User: Which surface does this nanobody cover on its target, a RidA family protein from SAR202 cluster bacterium AD-804-J14_MRT_500m?

Target: MPVERINPKGMADPTGIVHIVRDKNTAYISGQVGRKPDGTLAGMDIRTQTQQVFENLKLALAAVHAGFGDITKTTIYLTDRTDLEGFRDVRNQYLTGELPASTLAFVLGLADPDMKVEVEATVAIPG

Starting nanobody: QVQLQESGGGLVQAGGSLRLSCAAAGRTSDIYPMGWFRQAPGKEREFVGTMVLATGDTYYADSVKGRFIISRDNAKNTVYLQMNSLKPEDTAVYYCAATVIGGPTGRGKPYWGQGTQVTVSS

This is the structural model for those sequences.
């Protein structure tokens, strides 16, 4: 089965990468940030950006016929230690079923200085 | 439980068009994406395209982008695959897939149709 590269129309246009690579029964979803489909940030606060991150992940999962419970690994980058609670509150509204392995780290910055959160996911595609 | 029935397959010459239909029955209210896969002889099943039913957003494999169009009839729980500019390499059994998402595990549960043969001759 060929490796498939998928850029869903409902996600912001990526530069130099694709949002999803599907290799057989595994999908790799590029780190999602709080950008709306038009490429603009959804807001300046952690809760609004995290909500957009998980909406972006939801679209990417749907493109490979998967749900949040099919995520096997998340890697999470935050830029501000005070945002941990707000991030977790929103994450817990989306990750309510079977949970992934996870790494969370604080980094000096992301690609845009106003980005507060980025989440990368690996998926075991059902069926 | 969801049951899927594909139709519309057949023999077509290269450059031609076909439209496949997939009708869903049963507990269809929880279907989130609905789409198409295909399997050529001796090859693994591959993704063709899908639609998120709640939003109408569509996604396609690169090999069919610009040639294949997914659409829907909400009143009849039916998704269509319009296949244009067909090539011999599009020859395959085409499967409809519908995935139920939102159960307690959060995992997608896929349902598959029986498949419909598409054959593209030179």
């Amino acid at each position: 089965m060929p490796v498939e590269r998928i850029n869903p129309k409902g996600m912001a246009d990526p530069t130099g990468i694709v949002h999803i690579v599907r290799d057989k029964n595994t999908a790799y979803i590029s780190g999602q940030v709080g950008r709306k489909p038009d490429g603009t940030l959804a807001g300046m606060d952690i809760r609004t950006q995290t909500q957009q991150v998980f909406e972006n992940l939801k679209l990417a999962l749907a493109a490979v016929h998967a749900g949040f419970g099919d995520i096997t690994k998340t890697t999470i980058y935050l830029t501000d230690r005070t945002d941990l609670e707000g991030f977790r509150d929103v994450r817990n509204q989306y990750l309510t079923g079977e949970l992934p392995a996870s790494t969370l780290a604080f980094v000096l910055g992301l690609a845009d200085p106003d980005m507060k959160v980025e989440v990368e996911a690996t998926v075991a595609i059902p069926g | 439980q969801v049951q899927l029935q594909e139709s519309g397959g057949g023999l077509v010459q290269a450059g031609g068009s076909l439209r496949l239909s997939c009708a869903a029955a049963g507990r269809t209210s929880d279907i989130y994406p609905m789409g198409w896969f295909r399997q050529a002889p001796g090859k693994e099943r591959e993704f063709v395209g899908t639609m998120v039913l709640a939003t109408g957003d569509t996604y396609y494999a690169d090999s069919v982008k610009g040639r294949f169009i997914i659409s829907r009839d909400n009143a009849k729980n039916t998704v269509y695959l319009q296949m244009n500019s067909l090539k011999p390499e599009d020859t395959a059994v085409y499967y409809c897939a519908a995935t139920v998402i939102g159960g307690p595990t959060g995992r997608g549960k896929p349902y598959w149709g029986q498949g419909t043969q598409v054959t593209v001759s030179s």

Expert: It covers the target helix carrying K58, A62 and A63, the following loop around H65, and parts of both chain ends. Numbering runs sequentially along each chain, without an antibody scheme. Every structure and outcome here is a computed prediction, not a laboratory measurement. Each round is compared with the incumbent, the best design so far.

User: Binder P104 grazes target T96 and G97, while G106 makes backbone hydrogen bonds with target F68 and G69. Is predicted binding worse or better with P104R and G106Q?

Expert: Far worse, with no reliable pose. Glycine and proline both shape loops, so replacing them may disturb CDR3 in this design. The starting sequence remains the incumbent.

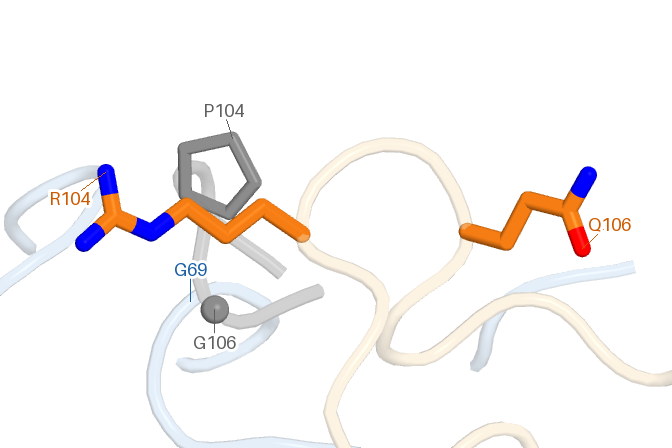
P104R and G106Q are overlaid on the earlier pose near target G69, with old side chains gray, new ones orange and target residues blue. These views use one predicted model apiece and draw its polar contacts as dashes; the text goes by what most predictions agree on, which may be fewer bonds.

User: P33 in CDR1 rests against target A62 and H65. Could P33V boost predicted affinity?

Expert: No, it likely stays level. Valine meets the same two residues, and binder E46 gains contact with target E4. Either compact, nonpolar side chain seems to suit this spot, and the incumbent stays.

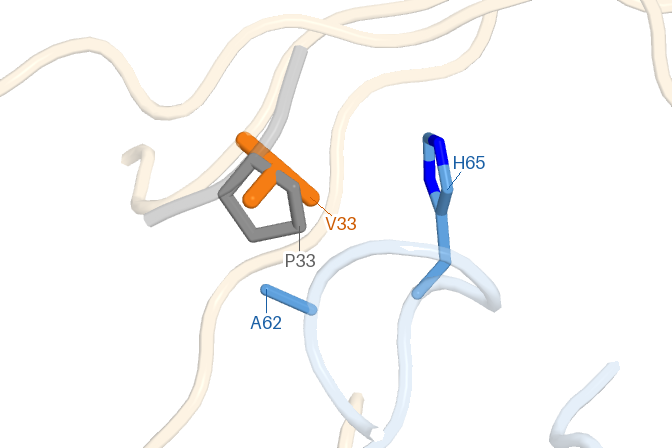
P33V is shown with target A62 and H65.

User: Binder T50 touches target A63 and hydrogen-bonds to H65, while P110 lies against target P126. Do T50I and P110L compromise recognition?

Expert: Yes, predicted recognition suffers badly, and no convincing complex forms. Isoleucine lacks threonine's hydroxyl, and leucine is bulkier than proline, so either substitution could be responsible.

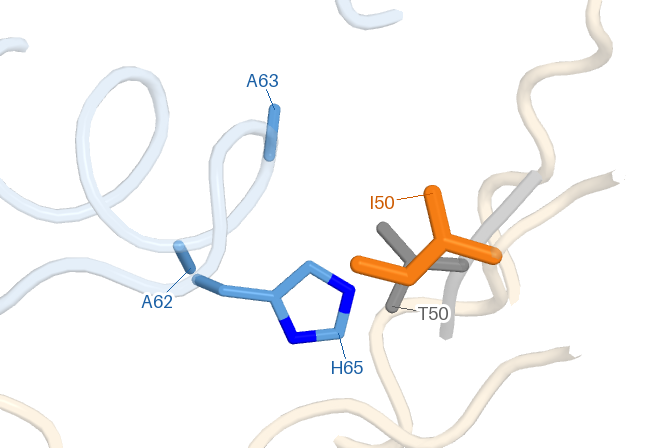
T50I is shown with target A62, A63 and H65.

User: Binder G35 skims target H65, and binder T99 hydrogen-bonds to it. After G35Q and T99N, how well does the nanobody bind?

Expert: Far less well, by prediction, with no dependable placement. Glutamine may crowd the histidine, or asparagine may misplace the hydrogen bond. This round cannot separate the two.

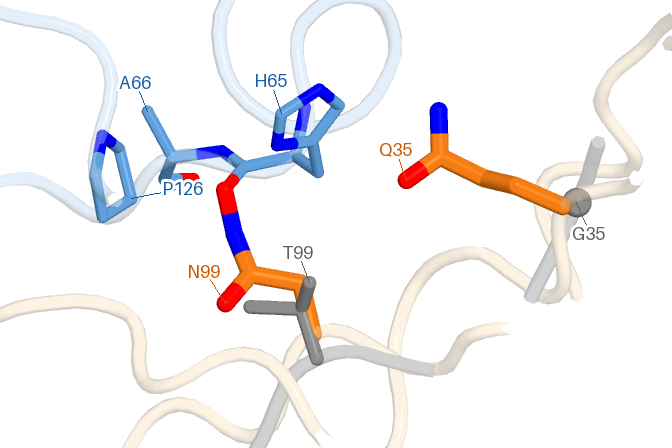
G35Q and T99N appear with target H65, A66 and P126.

User: Binder Y32 leans on target K58 and A62, and the G108 backbone hydrogen-bonds to target D70. Is modelled binding worse or better with Y32F and G108Y?

Expert: Far worse, and the pose is uncertain. A large ring may not fit where glycine sits in CDR3, though losing the hydroxyl of Y32 could also matter.

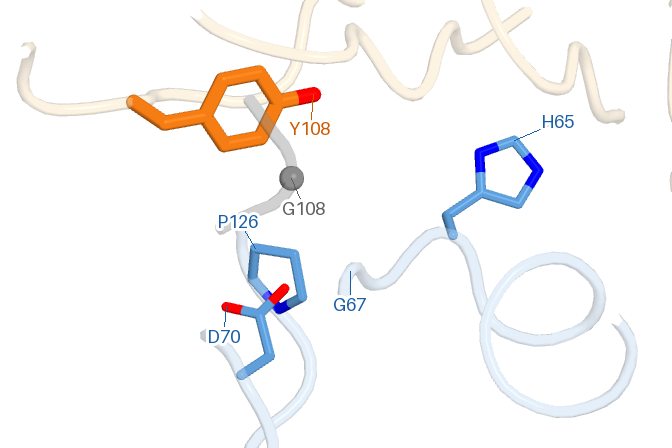
G108Y is overlaid on the earlier pose near target H65, G67, D70 and P126.

User: Binder P33 contacts target A62 and H65, while A54 in CDR2 has no steady partner. Could P33V with A54S boost affinity?

Expert: Yes, predicted binding improves, and this becomes the incumbent. V33 keeps both contacts, and S54 gains none. Binder Y32 now hydrogen-bonds to the backbone of target K58. The binder's D62 backbone bonds to target E4, despite their like charges, while binder E44 leaves target M1. Since P33V alone changes little, serine may help indirectly or together with valine.

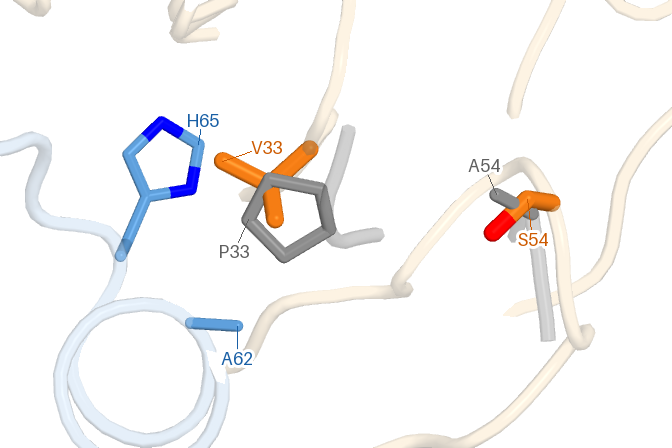
P33V and A54S appear with target A62 and H65.

User: In this incumbent, binder R107 only brushes target G69. Does R107F compromise recognition?

Expert: Yes, severely in the prediction, which finds no trustworthy pose. So light a contact does not explain that. Arginine's charge may suit the nearby target D70 and E98, both of which it touches in the starting design.

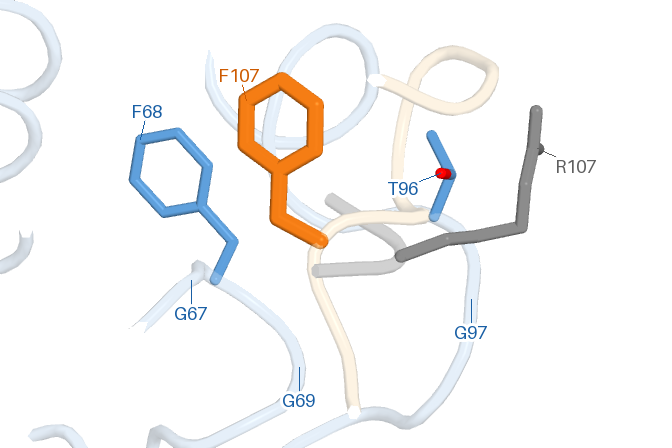
R107F is overlaid on the earlier pose near target G67, F68, G69, T96 and G97.

User: Binder Y32 bonds to target K58 and touches A62, while T50 bonds to target H65. After Y32Q and T50I, how well is the nanobody expected to bind?

Expert: Probably less well. Q32 has no lasting contact, and I50 touches target A63 and H65 without the hydrogen bond. Binder I101 moves from target G67 to A66, and binder R107 gains a salt bridge to target D70. That apparently cannot repay the loss of a ring and two hydrogen bonds.

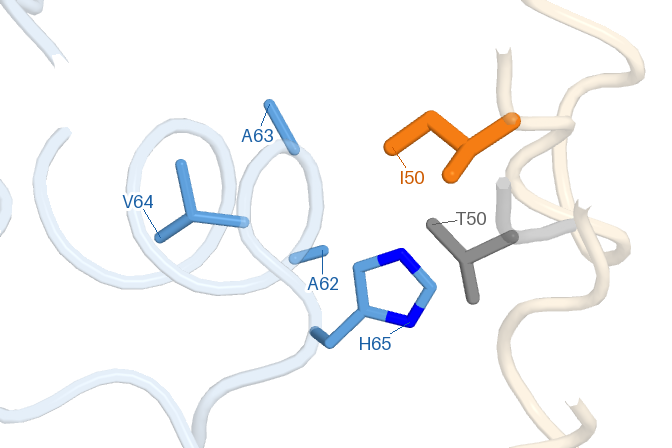
T50I is shown with target A62, A63, V64 and H65.

User: Binder P104 now grazes target T96, and the G106 backbone bonds to target G69 and T96. Is predicted binding worse or better with P104R and G106Q on this incumbent?

Expert: Better, and both are carried forward. Neither new residue holds a steady contact, so direct contacts do not explain the gain. The same pair fares far worse without V33 and S54, suggesting that its effect on CDR3 depends on the other loops.

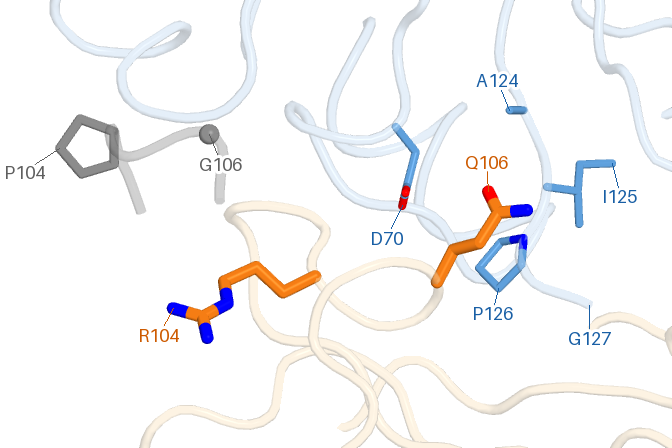
P104R and G106Q appear near target D70, A124, I125, P126 and G127, with the old binder overlaid on the new pose.

User: Binder M34 and A98 each lightly touch target H65. Could M34F with A98T boost affinity?

Expert: No, predicted binding drops. F34 still skims H65, T98 loses touch, and the pose shifts. New contacts form with target E4, A62 and E98, but binder Y32, F37 and E44 lose interactions with target K58, P126 and N25, respectively. The added bulk may reshape the binding face.

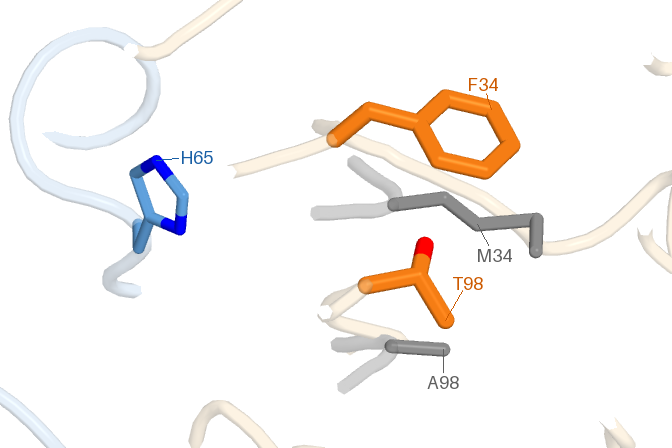
M34F and A98T appear with target H65.

User: V52 in CDR2 just reaches target A62. Does V52I compromise recognition?

Expert: Yes, modelled recognition is poorer. I52 sits more firmly against A62, but binder I101 loses target K58. The extra carbon may improve one contact at the expense of another along the helix.

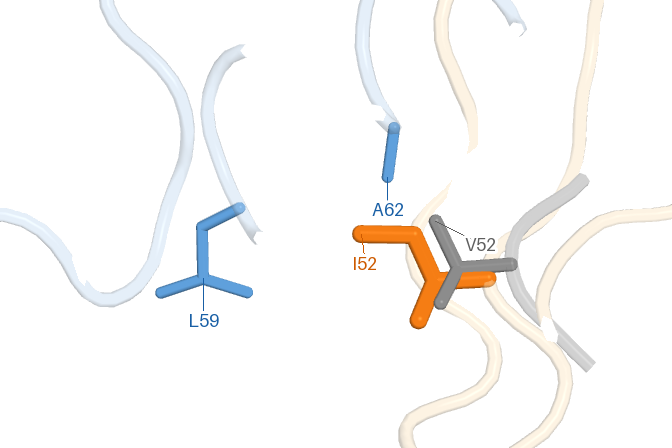
V52I is shown with target L59 and A62.

User: Binder I101 lies against target K58 and F68 and pairs backbones with F68, while binder T105 has no stable contact. After I101H and T105I, how well does the nanobody bind?

Expert: It is predicted to bind far less well, with no settled pose. A polar histidine ring may fit poorly where isoleucine makes nonpolar contacts, although T105I could contribute.

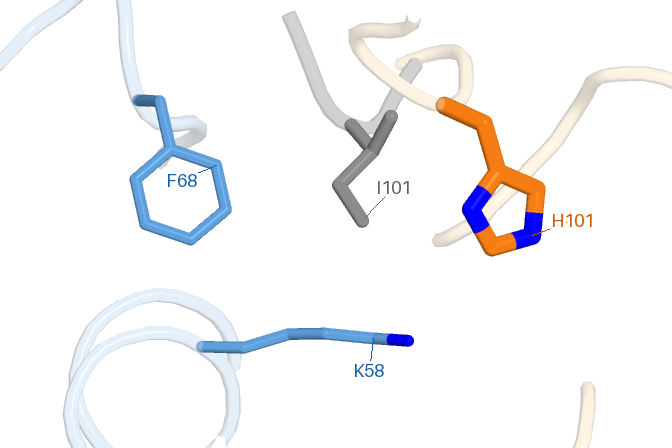
I101H is overlaid on the earlier pose near target K58 and F68.

User: Binder Y32 covers target K58 and A62, and binder Y59 covers target P8 and A63. They hydrogen-bond to the target backbone at K58 and K9, respectively. Is computed binding worse or better with Y32F and Y59L?

Expert: Far worse, with no credible placement. Both hydroxyls and one ring disappear, probably removing useful anchors, but their separate costs are unknown.

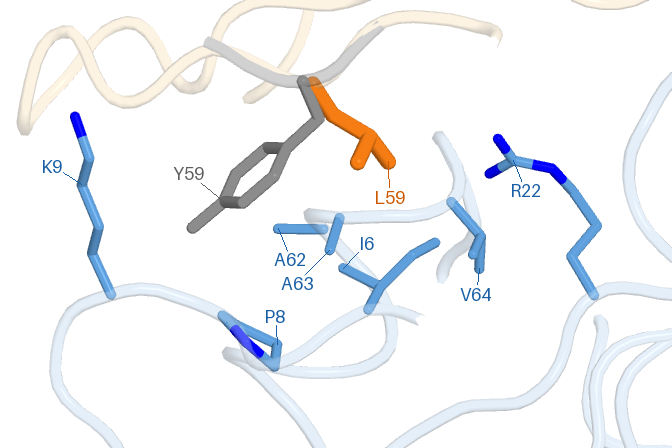
Y59L is overlaid on the earlier pose near target residues including P8, K9 and A63.

User: Binder P110 has no steady target contact in the incumbent. Could P110T boost affinity?

Expert: Yes, predicted binding rises greatly, making this the incumbent. T110 meets target P126, and binder I101 gains target L61. The backbones of binder A97 and G103 form hydrogen bonds to target H65 and T96, respectively. Replacing the rigid proline with a small residue may let CDR3 settle more closely along its length.

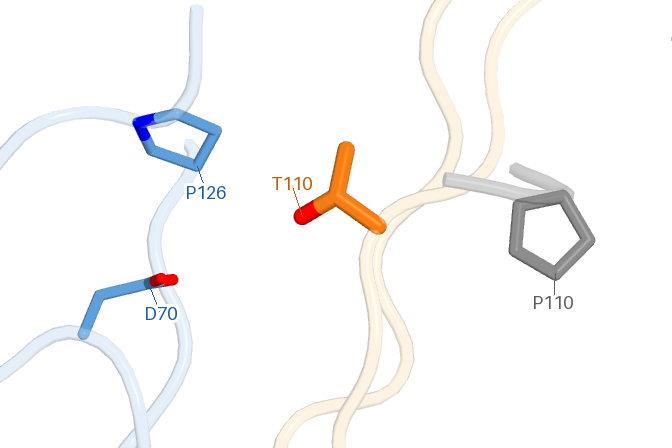
P110T appears near target D70 and P126, with the old binder overlaid on the new pose.

User: Binder G102 brushes target F68, and the G103 backbone bonds to target T96. Do G102A and G103L compromise recognition?

Expert: Yes, predicted recognition weakens. Neither new residue keeps a contact, and the pose moves. Binder F47 gains target E4 and I6, but packing against target K58 and I125 is reduced, and a bond to target N25 goes. This turn may need glycine's flexibility at one or both positions.

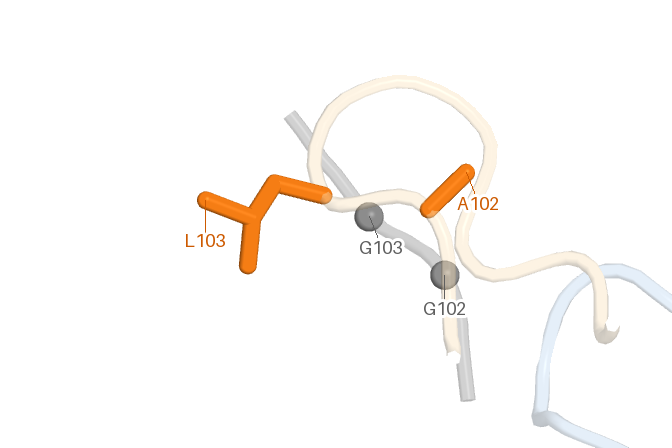
G102A and G103L are shown with the old binder overlaid on the new pose and no target residue close enough to draw.

User: Binder T99 hydrogen-bonds to target H65, and binder R104 now rests on target Q93, pairing backbones with it. After T99L and R104K, how well does the nanobody bind?

Expert: Far less well, according to the prediction. L99 touches target H65 and A66 without the hydrogen bond, and K104 only grazes target T96. The pose shifts, and binder D57 bonds to target K9 and G10. Meanwhile, binder Y32 loses its bond to target K58, and binder V33 and F37 leave target H65 and I125. The missing threonine hydroxyl is a plausible cause, but R104K may share the blame.

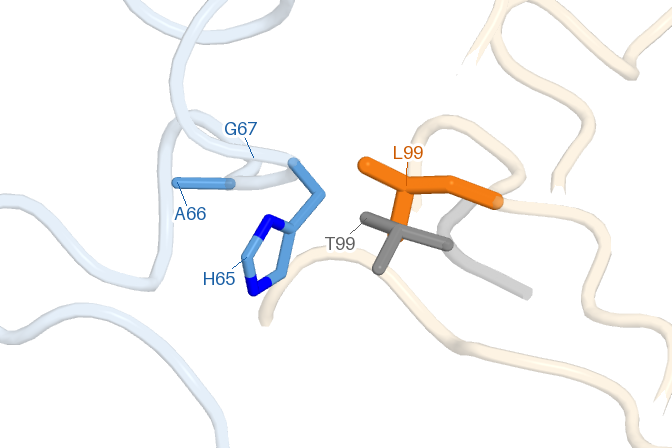
T99L is shown with target H65, A66 and G67.

User: Which design comes out best overall?

Expert: The incumbent carrying P33V, A54S, P104R, G106Q and P110T. It is predicted to bind far better than the start, with a confidently modelled interface.

Final nanobody: QVQLQESGGGLVQAGGSLRLSCAAAGRTSDIYVMGWFRQAPGKEREFVGTMVLSTGDTYYADSVKGRFIISRDNAKNTVYLQMNSLKPEDTAVYYCAATVIGGRTQRGKTYWGQGTQVTVSS

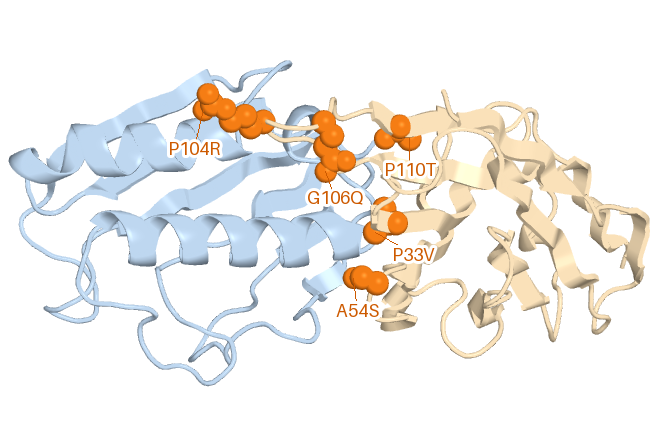
The final complex shows the target in pale blue and the binder in pale orange, with substituted side chains as orange spheres.

User: What does this target want from a binder?

Expert: The predictions favor surrounding target H65 with small hydrogen-bonding residues at binder T50 and T99, a compact nonpolar residue at 33, and the rings of F37 and F47. They favor tyrosines at binder 32 and 59, which cover the helix and bond to the target backbone, and an aliphatic I101 against target K58, L61 and F68. Threonine at binder 110, beside target P126, gives the clearest single gain.

They disfavor isoleucine at binder 52 and phenylalanine at 107. Paired substitutions also suggest avoiding extra bulk around target H65, the loss of its hydrogen bonds, and larger residues at binder G102, G103 and G108. R104 and Q106 are favored only in the design already carrying V33 and S54, so each substitution needs judging in its own background.